# Reading a nanobody interface, side chain by side chain

Our target is a biotin-requiring enzyme from Arthrobacter, or possibly one domain of it: MEILFPMMSGDPAEPGVLLEWRAPDGSAVAAYQVIAEVTVNKFDAEINTPVAGTLAWVVAEGDEVAQGAVIATIE

Our starting binder is a nanobody of 117 residues: QLQLVESGGGLVQAGGSLRLSCTASGSVIMMGWFRQGPGKEREFVASIDWISGLTVYVDSVKGRFTISRDNAKNTLYLQMNSLKSEDTAVYYCAAQTRLGGEVKHHWGKGTRVTVSS

In silico complex, binder last:
């Protein structure tokens, strides 16, 4: 399952930032576990996973990320 | 040519409730609501990841608005409770699709919400 950077601003071309990973790359995560924190401009959001599985990071902490881009997968 | 058709706008008294709907004509990866008040720029309200169900809200609507989806109807909803005059705006459905690794953005025509005091 792909986890996307959420739509969070009125300008969908505005890049966001992955602020922090809250679970390690390659770790097992539970359903509804918070796995990351992201921001667009001054709006922060927690990203959770809808399913349990193995987390794989697609982007690094501090990376600029387009809204709707893949940030992680859960297998 | 993704089509987005909003409905559910109208006139409501402050403290009242409305439910907006938006039906998408094809596959989407993300949907959300934006609004444009009189003399203001369009602003983000809420979004939902179509697969994961993850939701994000702007702070001014948390606890009052609920975004949801019905995958069987390919339809996005916004339940708006405890409406205030500052919620008066045209509400736009937005969607993202992915084609060839590229994310494309789509907008509906909008539905008007007027909150009277």
């Amino acid at each position: 399952m792909e986890i996307l950077f959420p739509m969070m601003s009125g300008d969908p071309a505005e890049p966001g930032v992955l602020l922090e990973w809250r679970a390690p790359d390659g770790s097992a995560v539970a359903a509804y576990q918070v796995i990351a924190e992201v921001t667009v401009n001054k709006f922060d959001a927690e990203i959770n996973t809808p399913v349990a599985g193995t987390l794989a990071w697609v982007v690094a902490e501090g990376d600029e990320v387009a809204q709707g881009a893949v940030i992680a997968t859960i297998e | 040519q993704l089509q987005l058709v909003e409905s559910g706008g109208g006139l409501v008294q402050a403290g009242g409730s409305l439910r907006l709907s938006c039906t998408a004509s094809g596959s989407v990866i993300m949907m959300g609501w934006f609004r444009q008040g009189p003399g203001k720029e369009r602003e983000f309200v809420a979004s939902i990841d179509w697969i994961s169900g993850l939701t994000v809200y702007v702070d001014s609507v948390k606890g009052r608005f609920t975004i949801s989806r019905d995958n069987a109807k390919n339809t996005l909803y916004l339940q708006m409770n405890s409406l205030k005059s500052e919620d008066t705006a045209v509400y736009y459905c937005a969607a993202q699709t992915r084609l060839g690794g590229e994310v494309k953005h789509h907008w509906g025509k909008g539905t008007r919400v007027t909150v009277s005091s």

Let's begin at the site, where a target loop running from Phe5 to Pro12 lies beside several strands. Target Met7 sits among the binder's Met30, Phe34, Phe44, Ser47, Ala94 and Gln96. Around this center, binder Leu54 rests on target Ile47 and Asn48, and binder Arg98 forms a salt bridge with target Glu2.

However plausible, these structures and binding effects are computed predictions, not measurements. Numbering is sequential along each chain and follows no antibody scheme, and residues belong to the binder unless I assign them to the target. Each round is compared with the parent sequence, the best design up to that point.

## Round 1: S52T and L54V

After S52T and L54V, the predicted affinity for the target is about the same. Residue 52 shifts from target Pro50 to Met1, while the shorter Val54 leaves target Ile47 and Asn48 for Pro50. These exchanges may simply balance, and we keep the starting design.

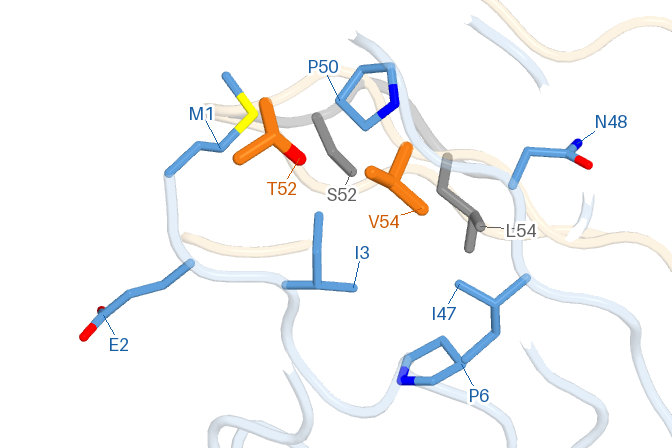
L54V and S52T near target Met1, Ile47, Asn48 and Pro50, with old side chains gray, new ones orange and target residues blue. Only one of the repeated predictions is pictured each time, with dashes for its possible hydrogen bonds; the text counts only contacts that most of the models share.

## Round 2: S47G and S52N

For the S47G and S52N mutant, modelled binding is greatly diminished. Ser47 touches target Met7 and hydrogen-bonds to its backbone; glycine, lacking a side chain, does neither. Asn52 still meets target Pro50, so I suspect position 47, although the pair cannot be separated.

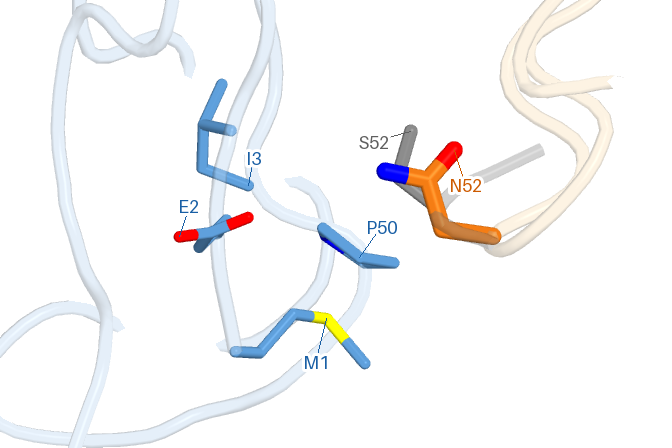
S52N beside target Met1, Glu2, Ile3 and Pro50.

## Round 3: L54I and T55K

L54I and T55K are evaluated for their effect on binding, and the computed call is favorable. Isoleucine branches closer to the backbone than leucine, and here it trades target Ile47 and Asn48 for Ile3 and Pro50, perhaps a better hydrophobic fit. Neither residue at 55 holds a steady target contact, but lysine may still contribute. Both substitutions enter the parent sequence.

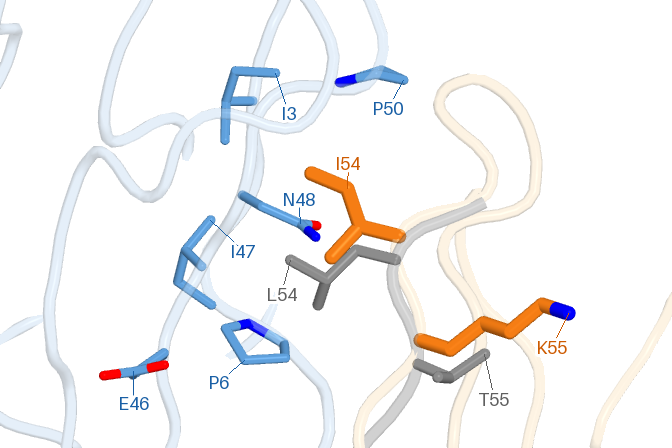
L54I and T55K with target Ile3, Ile47, Asn48 and Pro50.

## Round 4: I51E and V103I

After I51E and V103I, the expected affinity is higher. The larger Ile103 keeps valine's contact with target Gly68 and adds target Ala69, whereas position 51 has no lasting contact before or after. Elsewhere, Ser52 meets target Met1, and Asp49 and Gln96 gain hydrogen bonds to the target backbone at Leu4 and Gln67, respectively. The benefit may therefore be indirect, and we carry both substitutions forward.

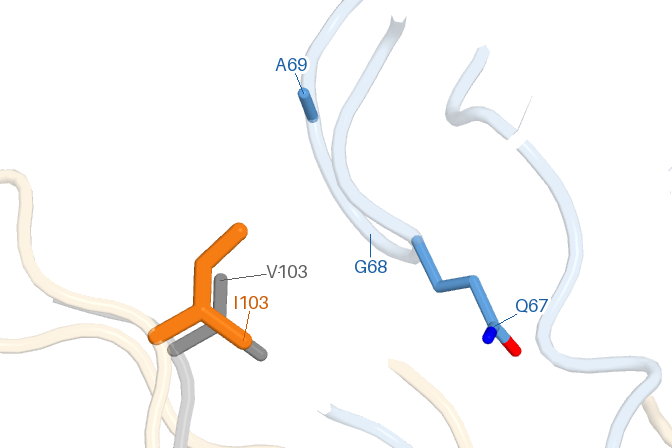
V103I next to target Gln67, Gly68 and Ala69.

## Round 5: S47L and A94E

The S47L and A94E mutant has sharply diminished predicted binding, and no reliable model of the complex emerges. In the parent sequence, both small side chains lie against target Met7. Leucine would add bulk and remove a hydroxyl, while glutamate would put charge beside a nonpolar side chain. Either could be responsible.

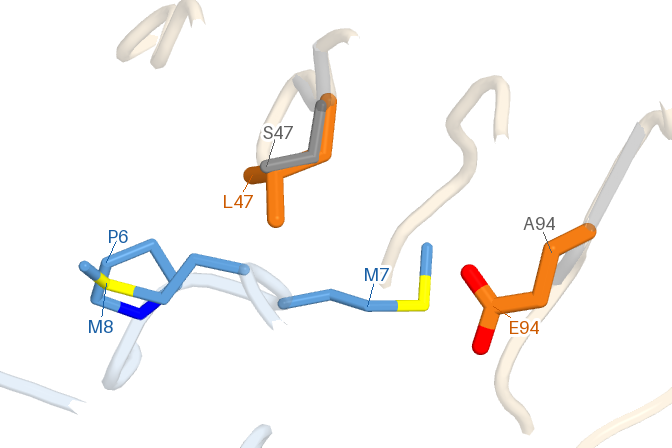
S47L and A94E, laid onto the parent's pose, near target Pro6, Met7 and Met8.

## Round 6: R98L

We evaluate R98L, and the prediction for binding is unfavorable. Arg98 hydrogen-bonds to the backbone of target Gly68, but leucine finds no steady partner. Phe44 also loses target Met7, and new contacts elsewhere evidently fail to compensate. A long, polar side chain seems better suited here.

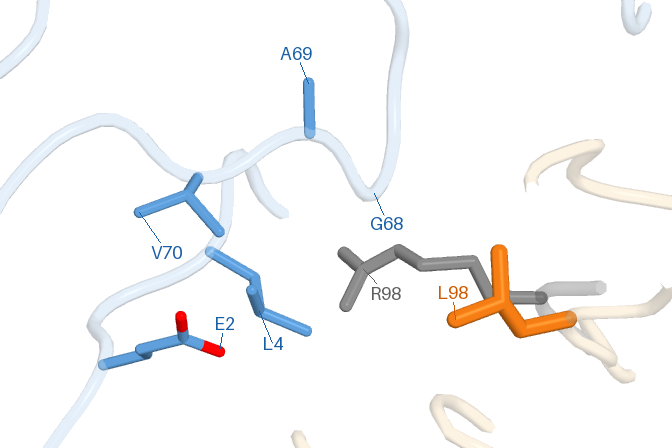
R98L with target Glu2, Leu4 and Gly68.

## Round 7: S52T and H105G

After S52T and H105G, the computed affinity is essentially unchanged. Threonine keeps serine's contact with target Met1. Glycine nearly abandons histidine's contact with target Pro12, but Ile103 now reaches that proline, possibly making up the difference. The parent sequence stays.

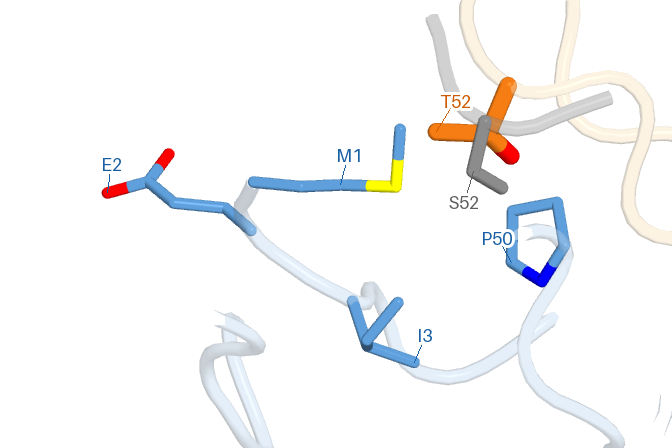
S52T near target Met1 and Pro50.

## Round 8: M30I and S52G

With M30I and S52G, predicted binding is diminished. Ile30 touches target Leu4, Pro6 and Met7 just as methionine does, while Gly52 only grazes target Met1. The hydrogen bonds from Asp49 and Gln96 disappear. Branching at 30 or flexibility at 52 might unsettle them; we cannot tell which.

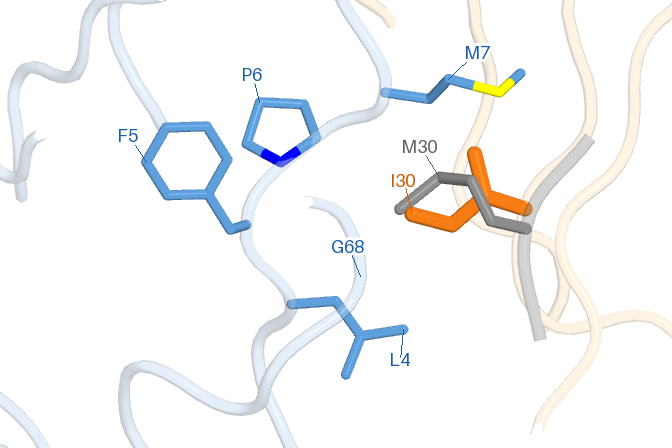
M30I against target Leu4, Pro6 and Met7.

## Round 9: H105Y

H105Y is assessed for binding, and the modelled effect is favorable. Histidine touches only target Pro12. Tyrosine keeps that contact, adds target Met7 and Gly10, and hydrogen-bonds to the target's Ser9 backbone and Gln67. Its larger, hydroxyl-tipped ring apparently suits a loop offering both nonpolar surface and polar partners. Tyr105 joins the parent sequence.

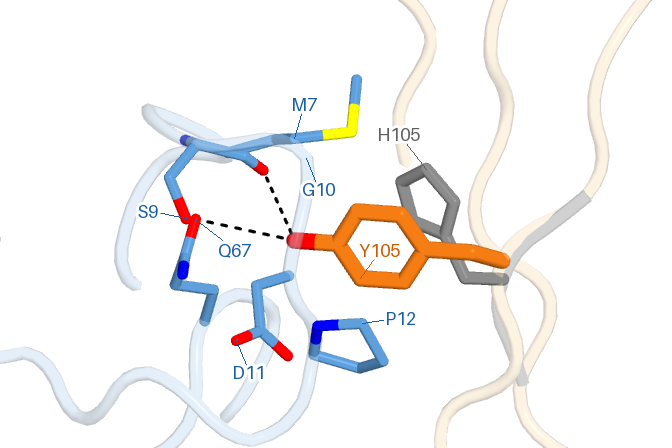
H105Y among target Met7, Ser9, Gly10, Pro12 and Gln67.

## Round 10: G32S and S52R

After G32S and S52R, the predicted affinity is much lower. Yet both gain hydrogen bonds to the target backbone: Ser32 at Met7, which glycine hardly reaches, and Arg52 at Glu2. Meanwhile, Ile29 loses target Leu4, and Phe44 and Ser47 stop packing against target Met7. The added bulk may displace more valuable contacts.

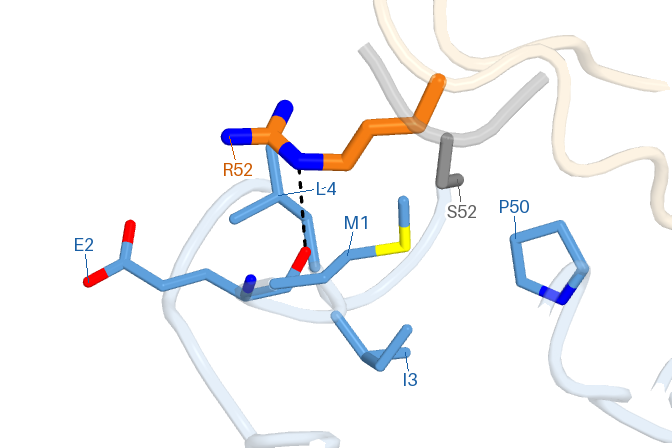
S52R alongside target Met1, Glu2 and Leu4.

## Round 11: I103N

In the I103N mutant, modelled binding is preserved. Isoleucine rests on target Gly68, whereas asparagine merely brushes target Pro12. Arg98 also loses its hydrogen bond without apparent cost, so that bond alone may not explain round 6. We keep Ile103.

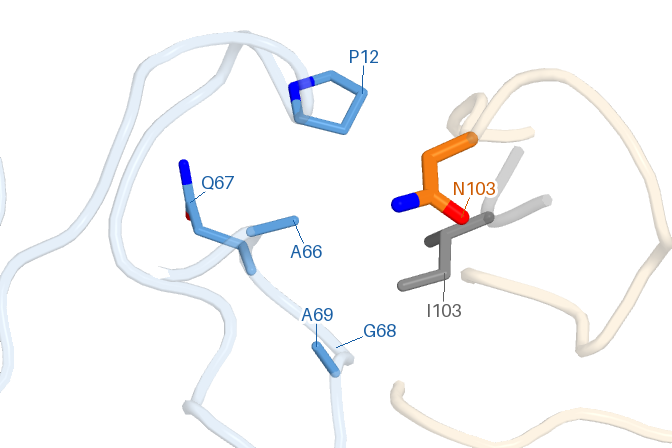
I103N with target Pro12, Gln67 and Gly68.

## Round 12: I54K and Q96A

We evaluate I54K and Q96A, and the computed call on binding is strongly unfavorable. Ile54 by now spans target Ile3, Ile47, Asn48 and Pro50. Lysine bonds to the backbone of target Glu46 but gives up target Ile3 and Pro50. Ala96 loses glutamine's bond to target Gln67 and scarcely reaches target Met7. Losses in either region could matter.

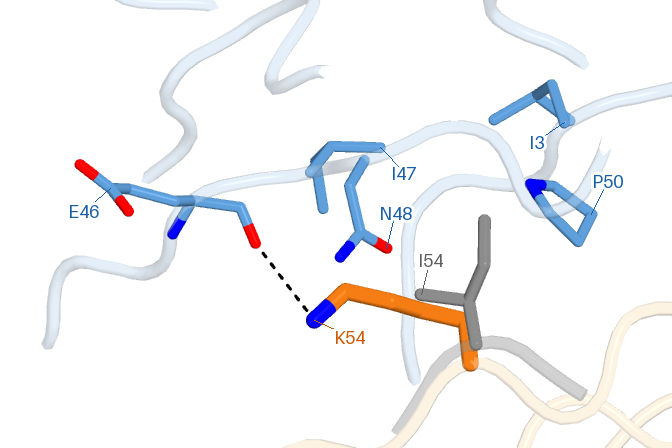
I54K near target Ile3, Glu46, Ile47, Asn48 and Pro50.

## Round 13: G32Y and R98I

After G32Y and R98I, the expected affinity is far lower, and the binder cannot be placed with confidence. Judging from the parent, Gly32 lies close to target Met7, where a tyrosine ring may not fit. Isoleucine also lacks the polar tip that arginine offers target Gly68.

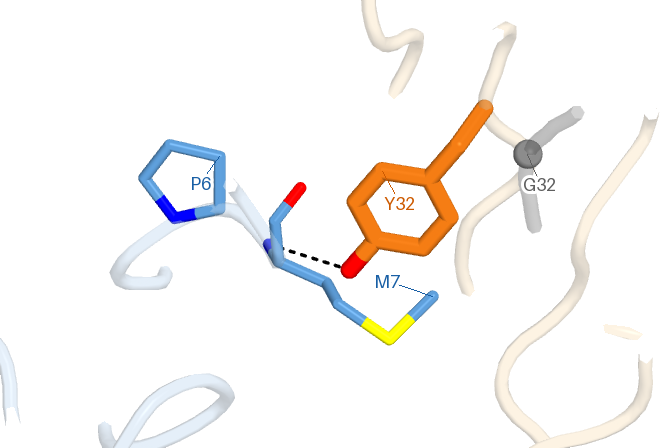
G32Y beside target Pro6 and Met7.

## Round 14: S52R

For the S52R mutant, predicted binding is diminished. Serine touches just target Met1; arginine extends to target Glu2 and Leu4, bonding to the Glu2 backbone. But Ile29's packing and Asp49's bond at target Leu4 vanish, as does Phe44's contact with target Met7. Arginine seems to disturb the wider fit, and the steeper fall in round 10 suggests that G32S adds its own penalty.

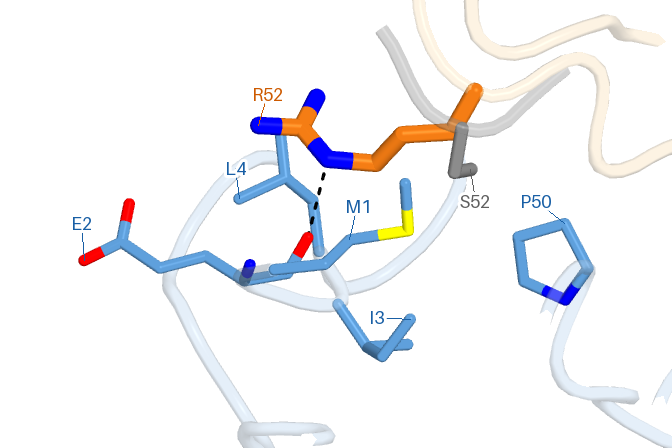
S52R with target Met1, Glu2, Ile3 and Leu4.

## Round 15: I103A

I103A is evaluated for binding, and the prediction is neutral. Alanine leaves target Gly68 and only skims target Pro12, suggesting that isoleucine's packing contributes little. Asp49's bond to target Leu4 also goes, so it seems dispensable here. The parent sequence is unchanged.

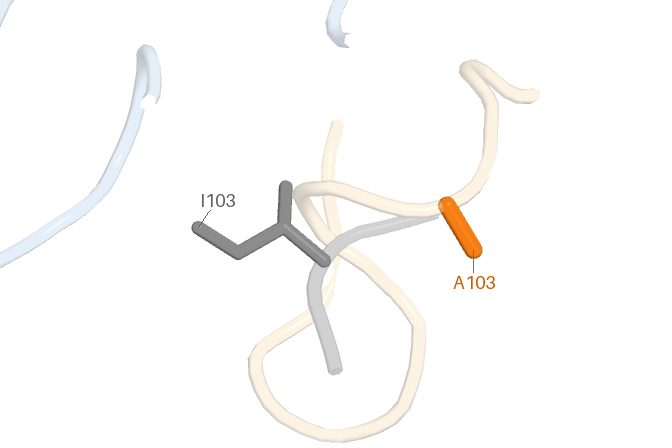
I103A, with the old binder laid onto the new pose and no target residue near enough to draw.

## Round 16: S47R and I54F

After S47R and I54F, the computed affinity is much lower. With no trustworthy arrangement of the complex, we can only reason from the parent. Arginine would force a long, charged side chain into serine's place beside target Met7, and phenylalanine may be too large for isoleucine's patch.

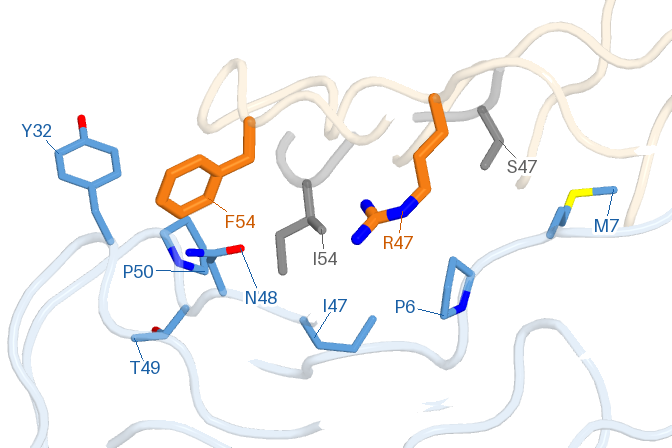
I54F and S47R with target Pro6, Met7, Ile47 and Pro50.

## Round 17: I103Y

The I103Y mutant preserves predicted binding. Tyrosine gives up isoleucine's contact with target Gly68 for a glancing one with target Pro12, and Arg98's hydrogen bond drops away. Position 103 thus appears to tolerate small, polar and aromatic residues alike. Ile103 remains.

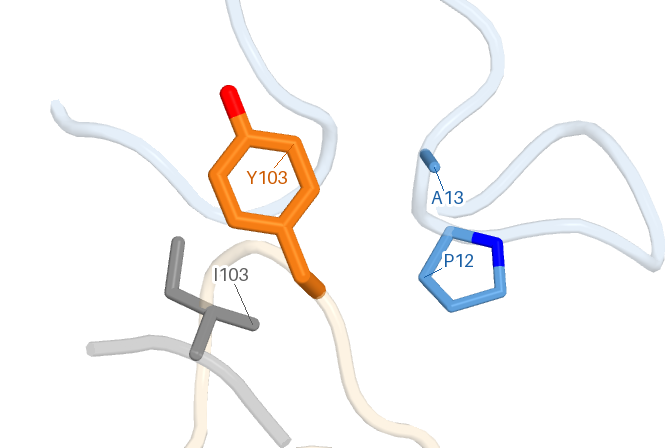
I103Y near target Pro12 and Ala13, with the old binder laid onto the new pose.

## Round 18: S47T and Y105D

We assess S47T and Y105D, and the modelled effect on binding is unfavorable. Thr47 retains serine's packing and hydrogen bond at target Met7. Asp105 keeps only target Pro12, shedding tyrosine's other contacts. That makes position 105 the likelier cause, though threonine is never tested alone.

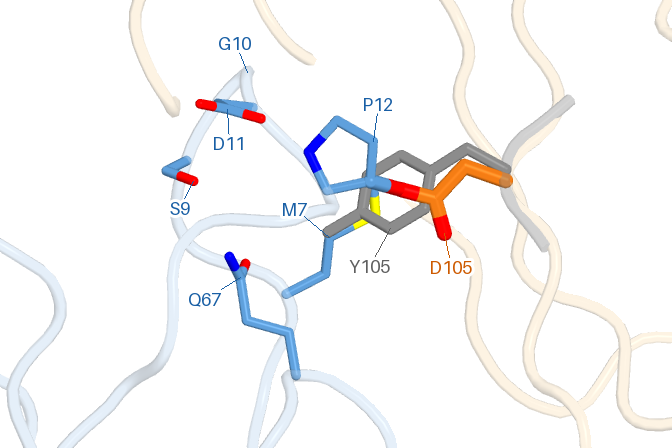
Y105D among target Met7, Ser9, Gly10, Pro12 and Gln67.

## What this target wants

The best design carries I51E, L54I, T55K, V103I and H105Y. Its interface is confidently modelled, and it is predicted to bind far better than the start.

Here is its sequence: QLQLVESGGGLVQAGGSLRLSCTASGSVIMMGWFRQGPGKEREFVASIDWESGIKVYVDSVKGRFTISRDNAKNTLYLQMNSLKSEDTAVYYCAAQTRLGGEIKYHWGKGTRVTVSS

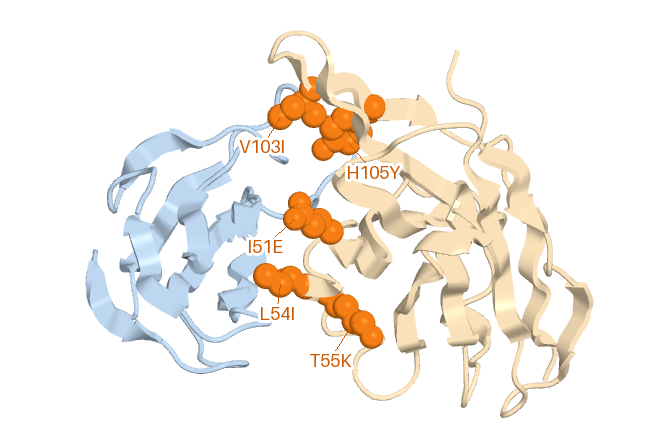
The whole final complex, with the target pale blue, the binder pale orange and side chains that differ from the start as orange spheres.

The predictions favor a close enclosure of target Met7: hydrophobic Met30, Phe34 and Phe44, small Gly32 and Ala94, and Ser47 and Gln96 bonding to the target backbone. They favor tyrosine at 105, the only gain isolated to one substitution, and arginine over leucine at 98. They also favor a branched, nonpolar isoleucine at 54, although it arrives together with Lys55, just as Glu51 arrives with Ile103.

Position 103 looks permissive, while 52 seems best kept small and polar, as serine or threonine. The predictions argue against arginine at 52 and, from paired substitutions only, against bulk or charge at 32, 47 and 94, glycine at 47, and lysine at 54 combined with alanine at 96. Above all, they favor new contacts that leave the packing around target Met7 intact.